User: The target is a colicin E3-like ribonuclease domain-containing protein from Mycobacteriales.

Target sequence: MTYTPLPRDSPFLAGLERVSRNGGPHRFRDDDYIYEYDPTHGGELEIYNRQGYHRGVANVMTGEVIKPAVKGRRIDV

Starting nanobody, numbered sequentially: QVQLVESGGGLVQAGGSLRLSCAVSGRTSSILFMGWFRQAPGKEREFVAGISSNGKLTYVADSAKGRFTISRDNAKNSVYLQMDSLKPEDTALYYCAARVQDNDLGFNTEGEYDYWGQGTQVTVSS

Predicted starting complex, target first:
């Protein structure tokens, strides 16, 4: 498994609001979704709706959706 | 209700480009995701590309990746499919579809979409 640090130059992340948190994964948001950076699979964004339910995985640089939702996967919002 | 009307289809030579448009009307604020599908004669309808309501999340089928770009203009309530480097195998009836369900973002089956346009024909000659 490869650890990939949060990219400094992602055009996609630049358009998102960074969420300040005490610990946990890097988190971003827009009006519709919450995005958490996952450094383990070459660097991916986990996408959640505003209620914290998982909706998919996107490329961190482009926002292209690359994997489907994992049922039951959640975050605290 | 949501109504979808496609336009921009036509005849084009291989290697050429077309831009499809989907005009969206009705309860547009309920739409969470928009998609383009296509159906060639004798084949099942297949997903081409999709875009989230805010325009930031996109999903492009492998057969179209690198050649087709989906975008939207919320001021015009329109979704576009820019098709470049067209091939004869891209010949199909192209449909716009809208999803109001809060489902899997990357899910591409026609069963996940709630509203459909009537289609616009794209024909690519060799």
């Amino acid at each position: 498994m490869t650890y990939t640090p949060l990219p400094r130059d992602s055009p996609f992340l630049a358009g998102l609001e960074r969420v300040s948190r005490n610990g946990g994964p890097h988190r971003f948001r827009d009006d519709d979704y919450i995005y958490e950076y996952d450094p383990t699979h070459g660097g991916e964004l986990e996408i959640y709706n505003r209620q914290g339910y998982h909706r998919g995985v996107a490329n961190v640089m482009t926002g292209e959706v690359i994997k489907p939702a994992v049922k039951g996967r959640r975050i605290d919002v | 209700q949501v109504q979808l009307v496609e336009s921009g289809g036509g005849l084009v030579q291989a290697g050429g480009s077309l831009r499809l448009s989907c005009a969206v009307s009705g309860r547009t604020s309920s739409i969470l995701f928009m998609g383009w599908f296509r159906q060639a004669p004798g084949k099942e309808r297949e997903f081409v590309a999709g875009i989230s309501s805010n325009g930031k999340l996109t999903y492009v089928a492998d057969s179209a990746k690198g050649r087709f770009t989906i975008s939207r203009d919320n001021a015009k309530n329109s979704v576009y499919l820019q098709m470049d480097s067209l091939k004869p195998e891209d010949t199909a009836l192209y449909y716009c579809a809208a999803r109001v369900q809060d489902n899997d973002l990357g899910f591409n089956t026609e069963g996940e979409y709630d509203y459909w346009g009537q289609g616009t024909q794209v024909t690519v000659s060799s």

Expert: All structures and binding effects here are computed, not measured, and may be mistaken.

User: The binder's N103, in CDR3, only grazes target R55. Is N103G predicted to give a better binder?

Expert: No, it is predicted to be comparable. G103 hydrogen-bonds to R55 through its backbone, but the pose shifts, and binder K56 trades target F12 and G15 for a salt bridge with D32. Gains and losses may cancel. The starting design remains the running best.

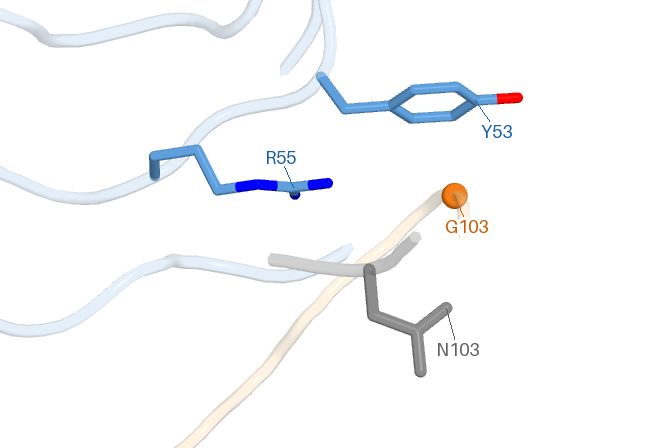
N103G near target Y53 and R55, with the old side chain gray, the new residue orange and target residues blue. These views use one predicted model apiece and draw its polar contacts as dashes; only those that persist from model to model count as bonds in the text.

User: Binder S53, in CDR2, brushes target D32. Does S53G improve the modelled interface?

Expert: Yes, predicted binding improves, and this becomes the running best. G53 has no lasting target contact, so contacts don't explain the gain. Glycine may let the loop bend more comfortably.

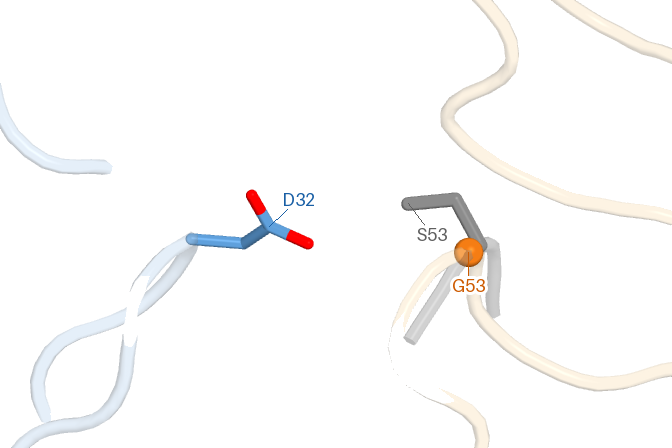
S53G beside target D32.

User: Binder L32, in CDR1, lightly touches target Y33. L32K: keep or toss?

Expert: Toss; predicted binding worsens. The lysine finds no steady partner and the nanobody docks differently. So slight a contact hardly accounts for that.

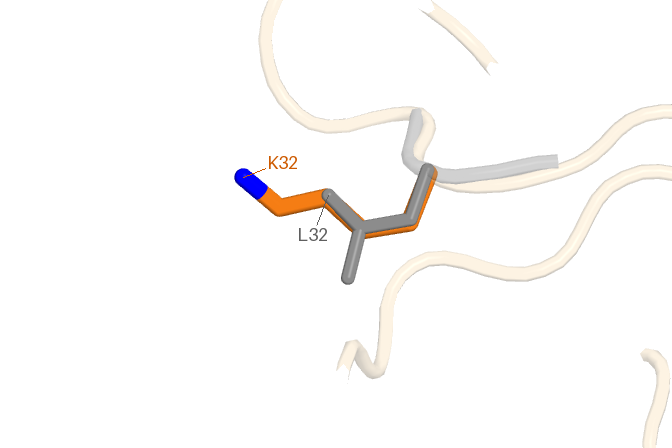
L32K, with no target residue near enough to draw.

User: Binder D102, in CDR3, hydrogen-bonds to target N49 and holds R55 by a salt bridge and a backbone hydrogen bond. Does D102G make the binder less sticky?

Expert: Yes, it is predicted to be less sticky, so D102 stays. Glycine keeps none of those contacts and the pose changes. The carboxylate probably anchors CDR3 to the positively charged arginine.

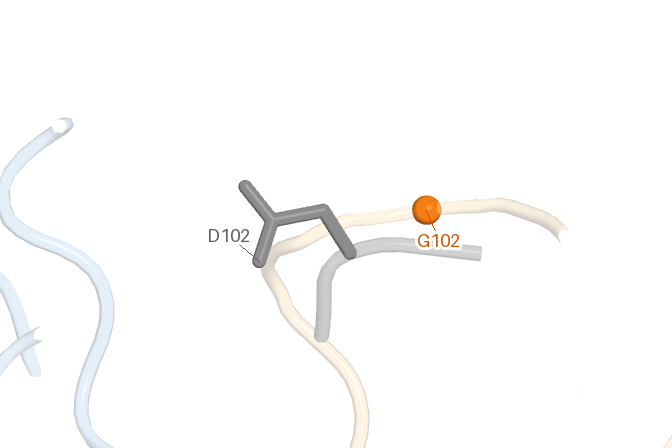
D102G, with no target residue in drawing range.

User: Binder Y59, in CDR2, rests against target V65. Is Y59P expected to enhance or reduce affinity?

Expert: It is expected to reduce it sharply, and no reliable pose emerges. Proline restricts the backbone and may distort neighbouring binder T58, which pairs with the backbone of target G63 and V65.

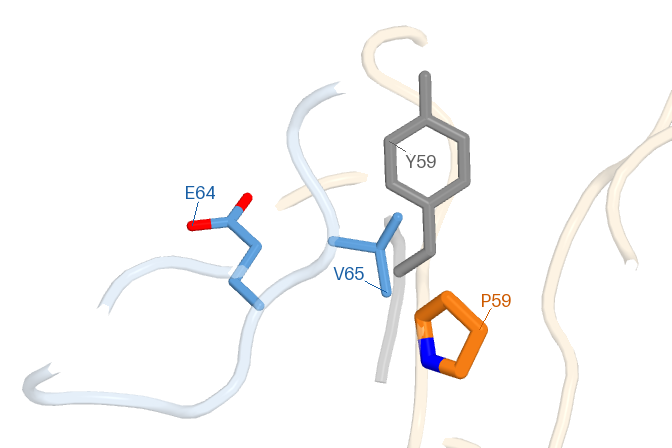
Y59P near target E64 and V65.

User: Next come L32K, K56R and F107W together. Binder L32 grazes target Y33, and F107 in CDR3 has no steady contact. K56 in CDR2 lies against target F12, L16 and D30 and hydrogen-bonds to the G15 backbone. Is this variant predicted to be better?

Expert: Yes, predicted better, and all three substitutions enter the running best. R56 keeps the lysine's contacts and adds a salt bridge to target D30, while binder N54 gains a hydrogen bond to target D32. K32 only skims the target and W107 has no stable contact. Arginine's broad charged tip is a plausible cause, especially as L32K did worse alone, but its effect isn't isolated.

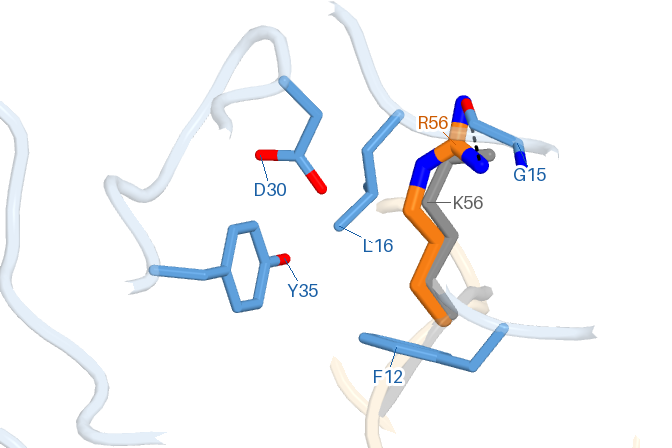
K56R among target F12, G15, L16, D30 and Y35.

User: Binder D104, in CDR3, sits against target P68 and A69 and hydrogen-bonds to the A69 backbone. Does D104L improve complementarity?

Expert: No, predicted binding worsens greatly. Leucine cannot accept that hydrogen bond and lies against target R55 instead. Binder D102 loses its bond to N49, and binder L105 loses I47 and its backbone pairing with R55. The aspartate probably holds this stretch of CDR3 in place.

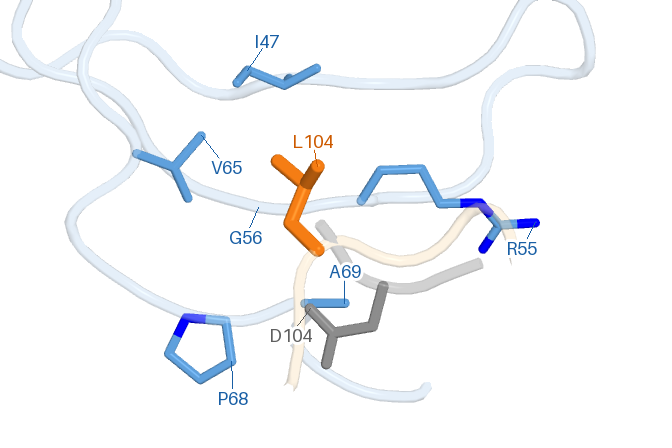
D104L near target R55, P68 and A69.

User: Binder L57, in CDR2, nestles among target F12, Y33, Y35, I47 and G63. T58 pairs with the G63 and V65 backbone, and Y59 touches V65. L57M, T58L and Y59V together: keep or toss?

Expert: Toss; predicted binding worsens. M57 keeps most of the hydrophobic contacts and V59 still meets target V65, but neither M57 nor L58 holds G63. That may loosen the backbone pairing, though no single substitution can be blamed.

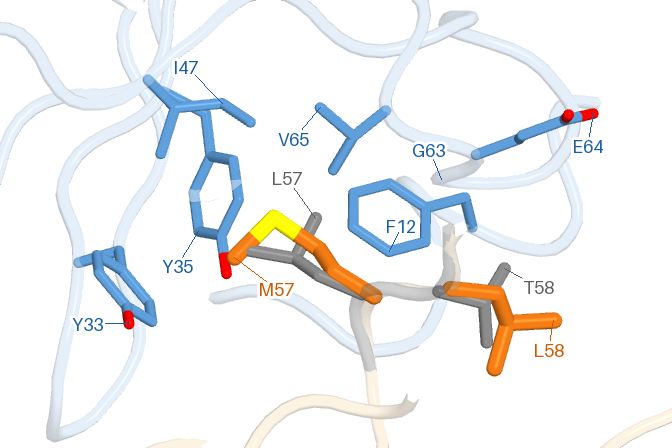
L57M and T58L near target F12, Y33, Y35, I47, G63 and V65.

User: Binder N103 still only brushes target R55. On the current running best, does N103G make the binder less sticky?

Expert: Yes, this time it is predicted to be less sticky, so N103 stays. The backbone bond to R55 and a shift in pose both recur. Despite some new packing, binder N54 loses its bond to target D32, and R56 loses G15 and L16. The shift may cost more now that CDR2 is better seated.

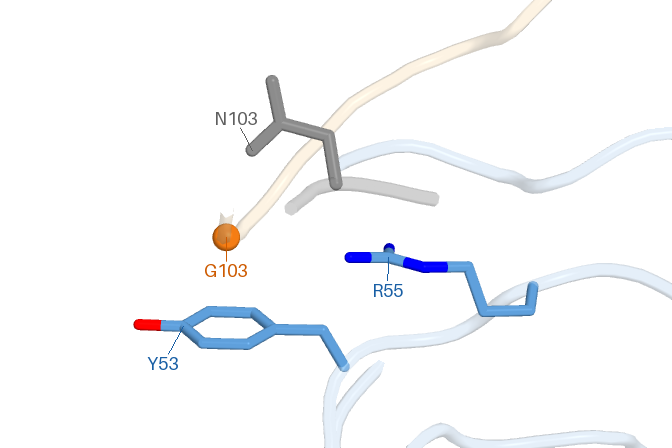
N103G beside target Y53 and R55.

User: Binder L57 occupies the patch formed by target F12, Y33, Y35, I47 and G63. Is L57E expected to enhance or reduce affinity?

Expert: A large reduction is expected, with no trustworthy pose. Burying a carboxylate among these mostly nonpolar groups would probably strip away its water with little compensation.

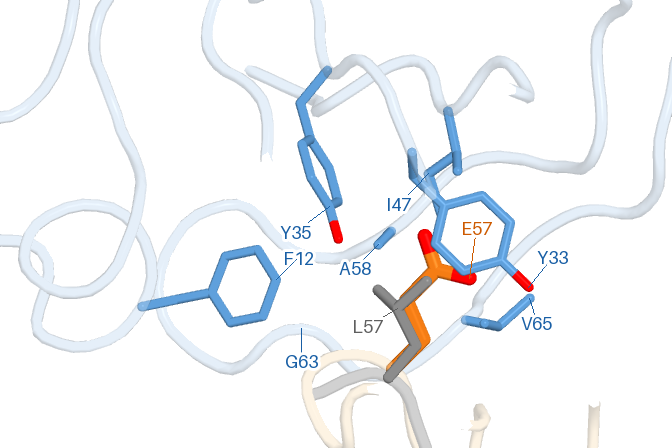
L57E on the earlier pose, among target F12, Y33, Y35 and I47.

User: Binder N54, in CDR2, hydrogen-bonds to target D30 and D32, Y59 touches V65, and D104 holds P68 and A69. Is the variant with N54T, Y59W and D104G predicted to be better?

Expert: No, predicted far worse. T54 keeps a backbone bond and packing with target D32 but loses D30. W59 still meets V65, while G104 forfeits the A69 bond. Binder T58 also lets go of G63, and D102 loses its N49 bond. Weakening both loops likely adds up.

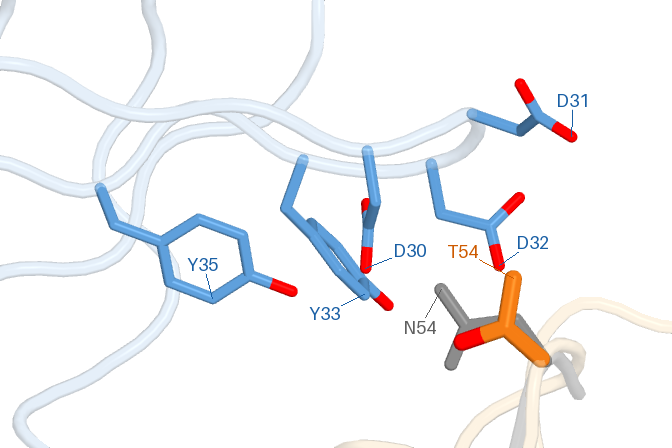
N54T near target D30 and D32.

User: Binder S52, in CDR2, grazes target Y33, N54 bonds to D30 and D32, and N103 grazes R55. Do S52R, N54D and N103G together improve the interface?

Expert: No, predicted binding worsens greatly. R52 forms salt bridges with target D30 and D32 and bonds to Y35, but D54 puts a negative charge beside D30. G103 stays marginal. Binder R56 loses F12 and L57 loses Y35. Repulsion and crowding may outweigh the new salt bridges.

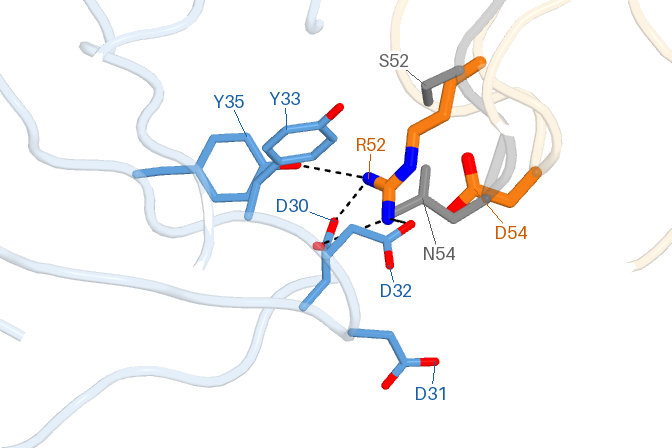
N54D and S52R near target D30, D32, Y33 and Y35.

User: Binder N54 and R56 both hold target D30, with N54 also reaching D32, and R56 reaching F12, G15 and L16. G106, in CDR3, skims R55, V65 and P68. N54G, R56Q and G106Y: keep or toss?

Expert: Toss; predicted binding is far worse. G54 loses contact, Q56 takes over hydrogen bonds to target D30 and D32 without a salt bridge, and Y106 meets target K71. The pose shifts, drawing binder L57 off F12 and G63. New CDR3 contacts apparently cannot repay the CDR2 losses.

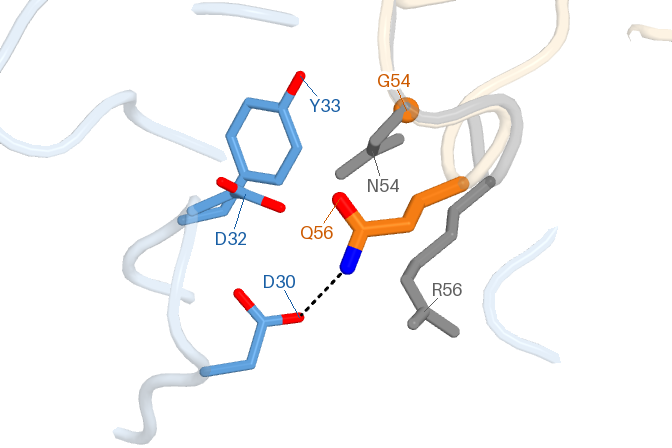
R56Q and N54G near target D30, D32 and Y33.

User: Back to binder L57, among target F12, Y33, Y35, I47 and G63. Does L57K make the binder less sticky?

Expert: Yes, it is predicted to be much less sticky, and no dependable pose is found. With glutamate also faring badly, the patch seems to reject charge of either sign.

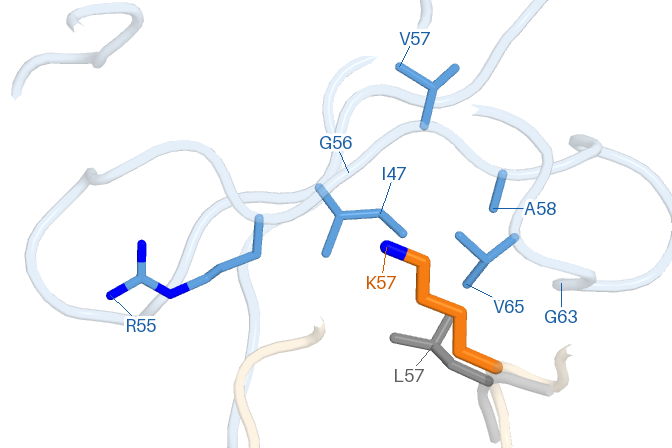
L57K on the earlier pose, near target I47, R55, G63 and V65.

User: Binder N54 hydrogen-bonds to target D30 and D32. Is N54S alone expected to enhance or reduce affinity?

Expert: It is expected to reduce it greatly. Serine barely reaches either aspartate. This isolates position 54 and suggests that polarity is not enough: asparagine's longer, hydrogen-donating amide matters.

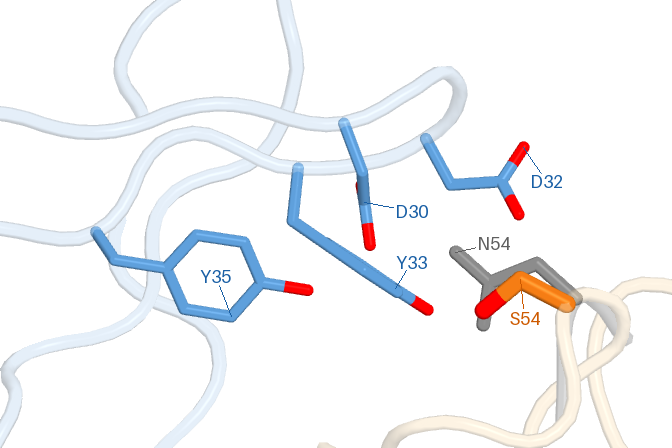
N54S near target D30 and D32.

User: Binder R56 spans target F12, G15, L16 and D30, T58 pairs with G63 and V65, and Y59 leans on V65. Is the variant with R56K, T58N and Y59K predicted to be better?

Expert: No, predicted far worse. K56 keeps the packing but lacks the D30 salt bridge and G15 bond. N58 preserves the backbone pairing, and K59 swaps packing on target V65 for a bond to its backbone. Losing arginine and tyrosine may both contribute.

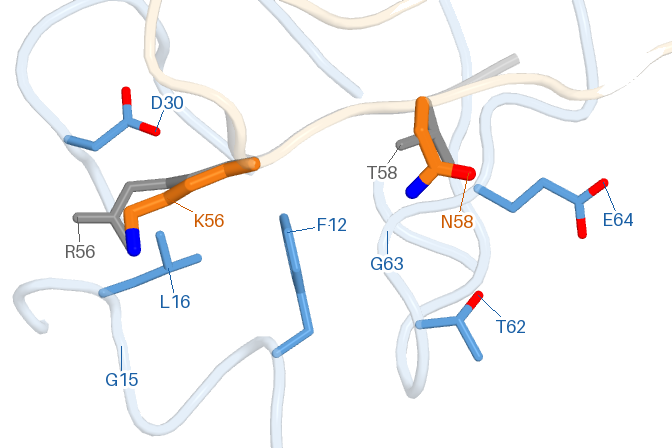
R56K and T58N near target F12, G15, D30 and G63.

User: Binder L57 fits against target F12, Y33, Y35, I47 and G63. Does L57Y improve complementarity?

Expert: No, predicted binding worsens greatly, with no credible pose. Tyrosine is uncharged, so size and shape probably matter too: its rigid ring may not fit where leucine or methionine can sit.

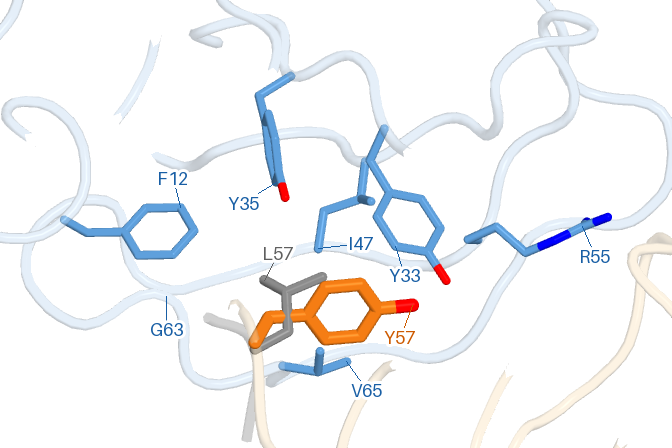
L57Y among target F12, Y33, Y35 and I47.

User: Binder T58 makes backbone hydrogen bonds with target G63 and V65. T58Y: keep or toss?

Expert: Keep; predicted binding improves, making this the running best. Y58 retains the backbone pairing and also packs against target G63 and E64. Its flat ring probably covers loop surface that the smaller threonine leaves bare.

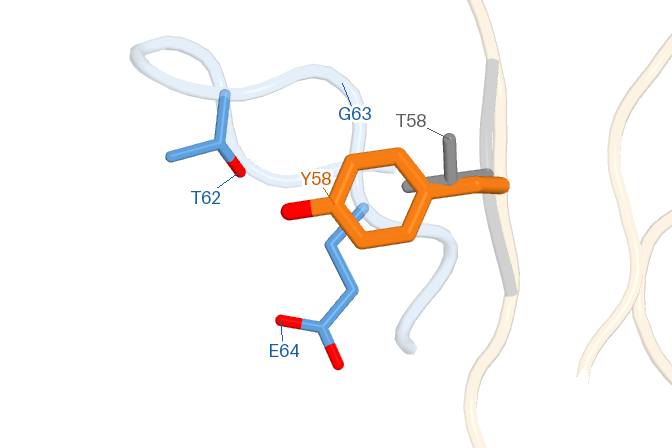
T58Y beside target T62, G63 and E64.

User: Which design is best overall, and what does this target want?

Expert: The best carries L32K, S53G, K56R, T58Y and F107W. It is predicted to bind far better than the start, with a confidently modelled interface.

Final sequence: QVQLVESGGGLVQAGGSLRLSCAVSGRTSSIKFMGWFRQAPGKEREFVAGISGNGRLYYVADSAKGRFTISRDNAKNSVYLQMDSLKPEDTALYYCAARVQDNDLGWNTEGEYDYWGQGTQVTVSS

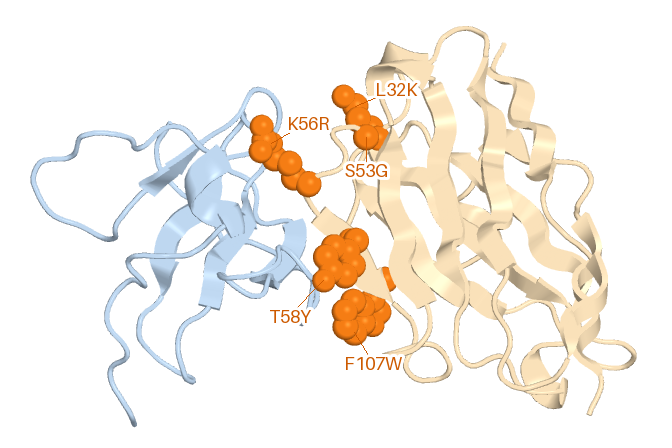
The final complex, target pale blue and binder pale orange, with changed side chains as orange spheres.

In the binder's CDR2, the predictions favor leucine at 57 for the target's F12, Y33, Y35 and I47 patch. They favor asparagine at 54 and arginine at 56 facing the acidic D30 and D32 loop, with glycine at 53. Tyrosines at 58 and 59 cover target G63 to V65, with 58 also pairing through its backbone.

In CDR3, they favor aspartate at 102 for target N49 and R55, and at 104 for the A69 backbone. Binder L105 packs against target I47, R55 and V65, W107 meets K67 and P68 in the final model, and framework K65 forms a salt bridge with target E64, though none of these is tested alone.

The predictions argue against charge or tyrosine at binder position 57, a shorter or acidic residue at 54, proline at 59, glycine at 103, and removing either of those CDR3 aspartates.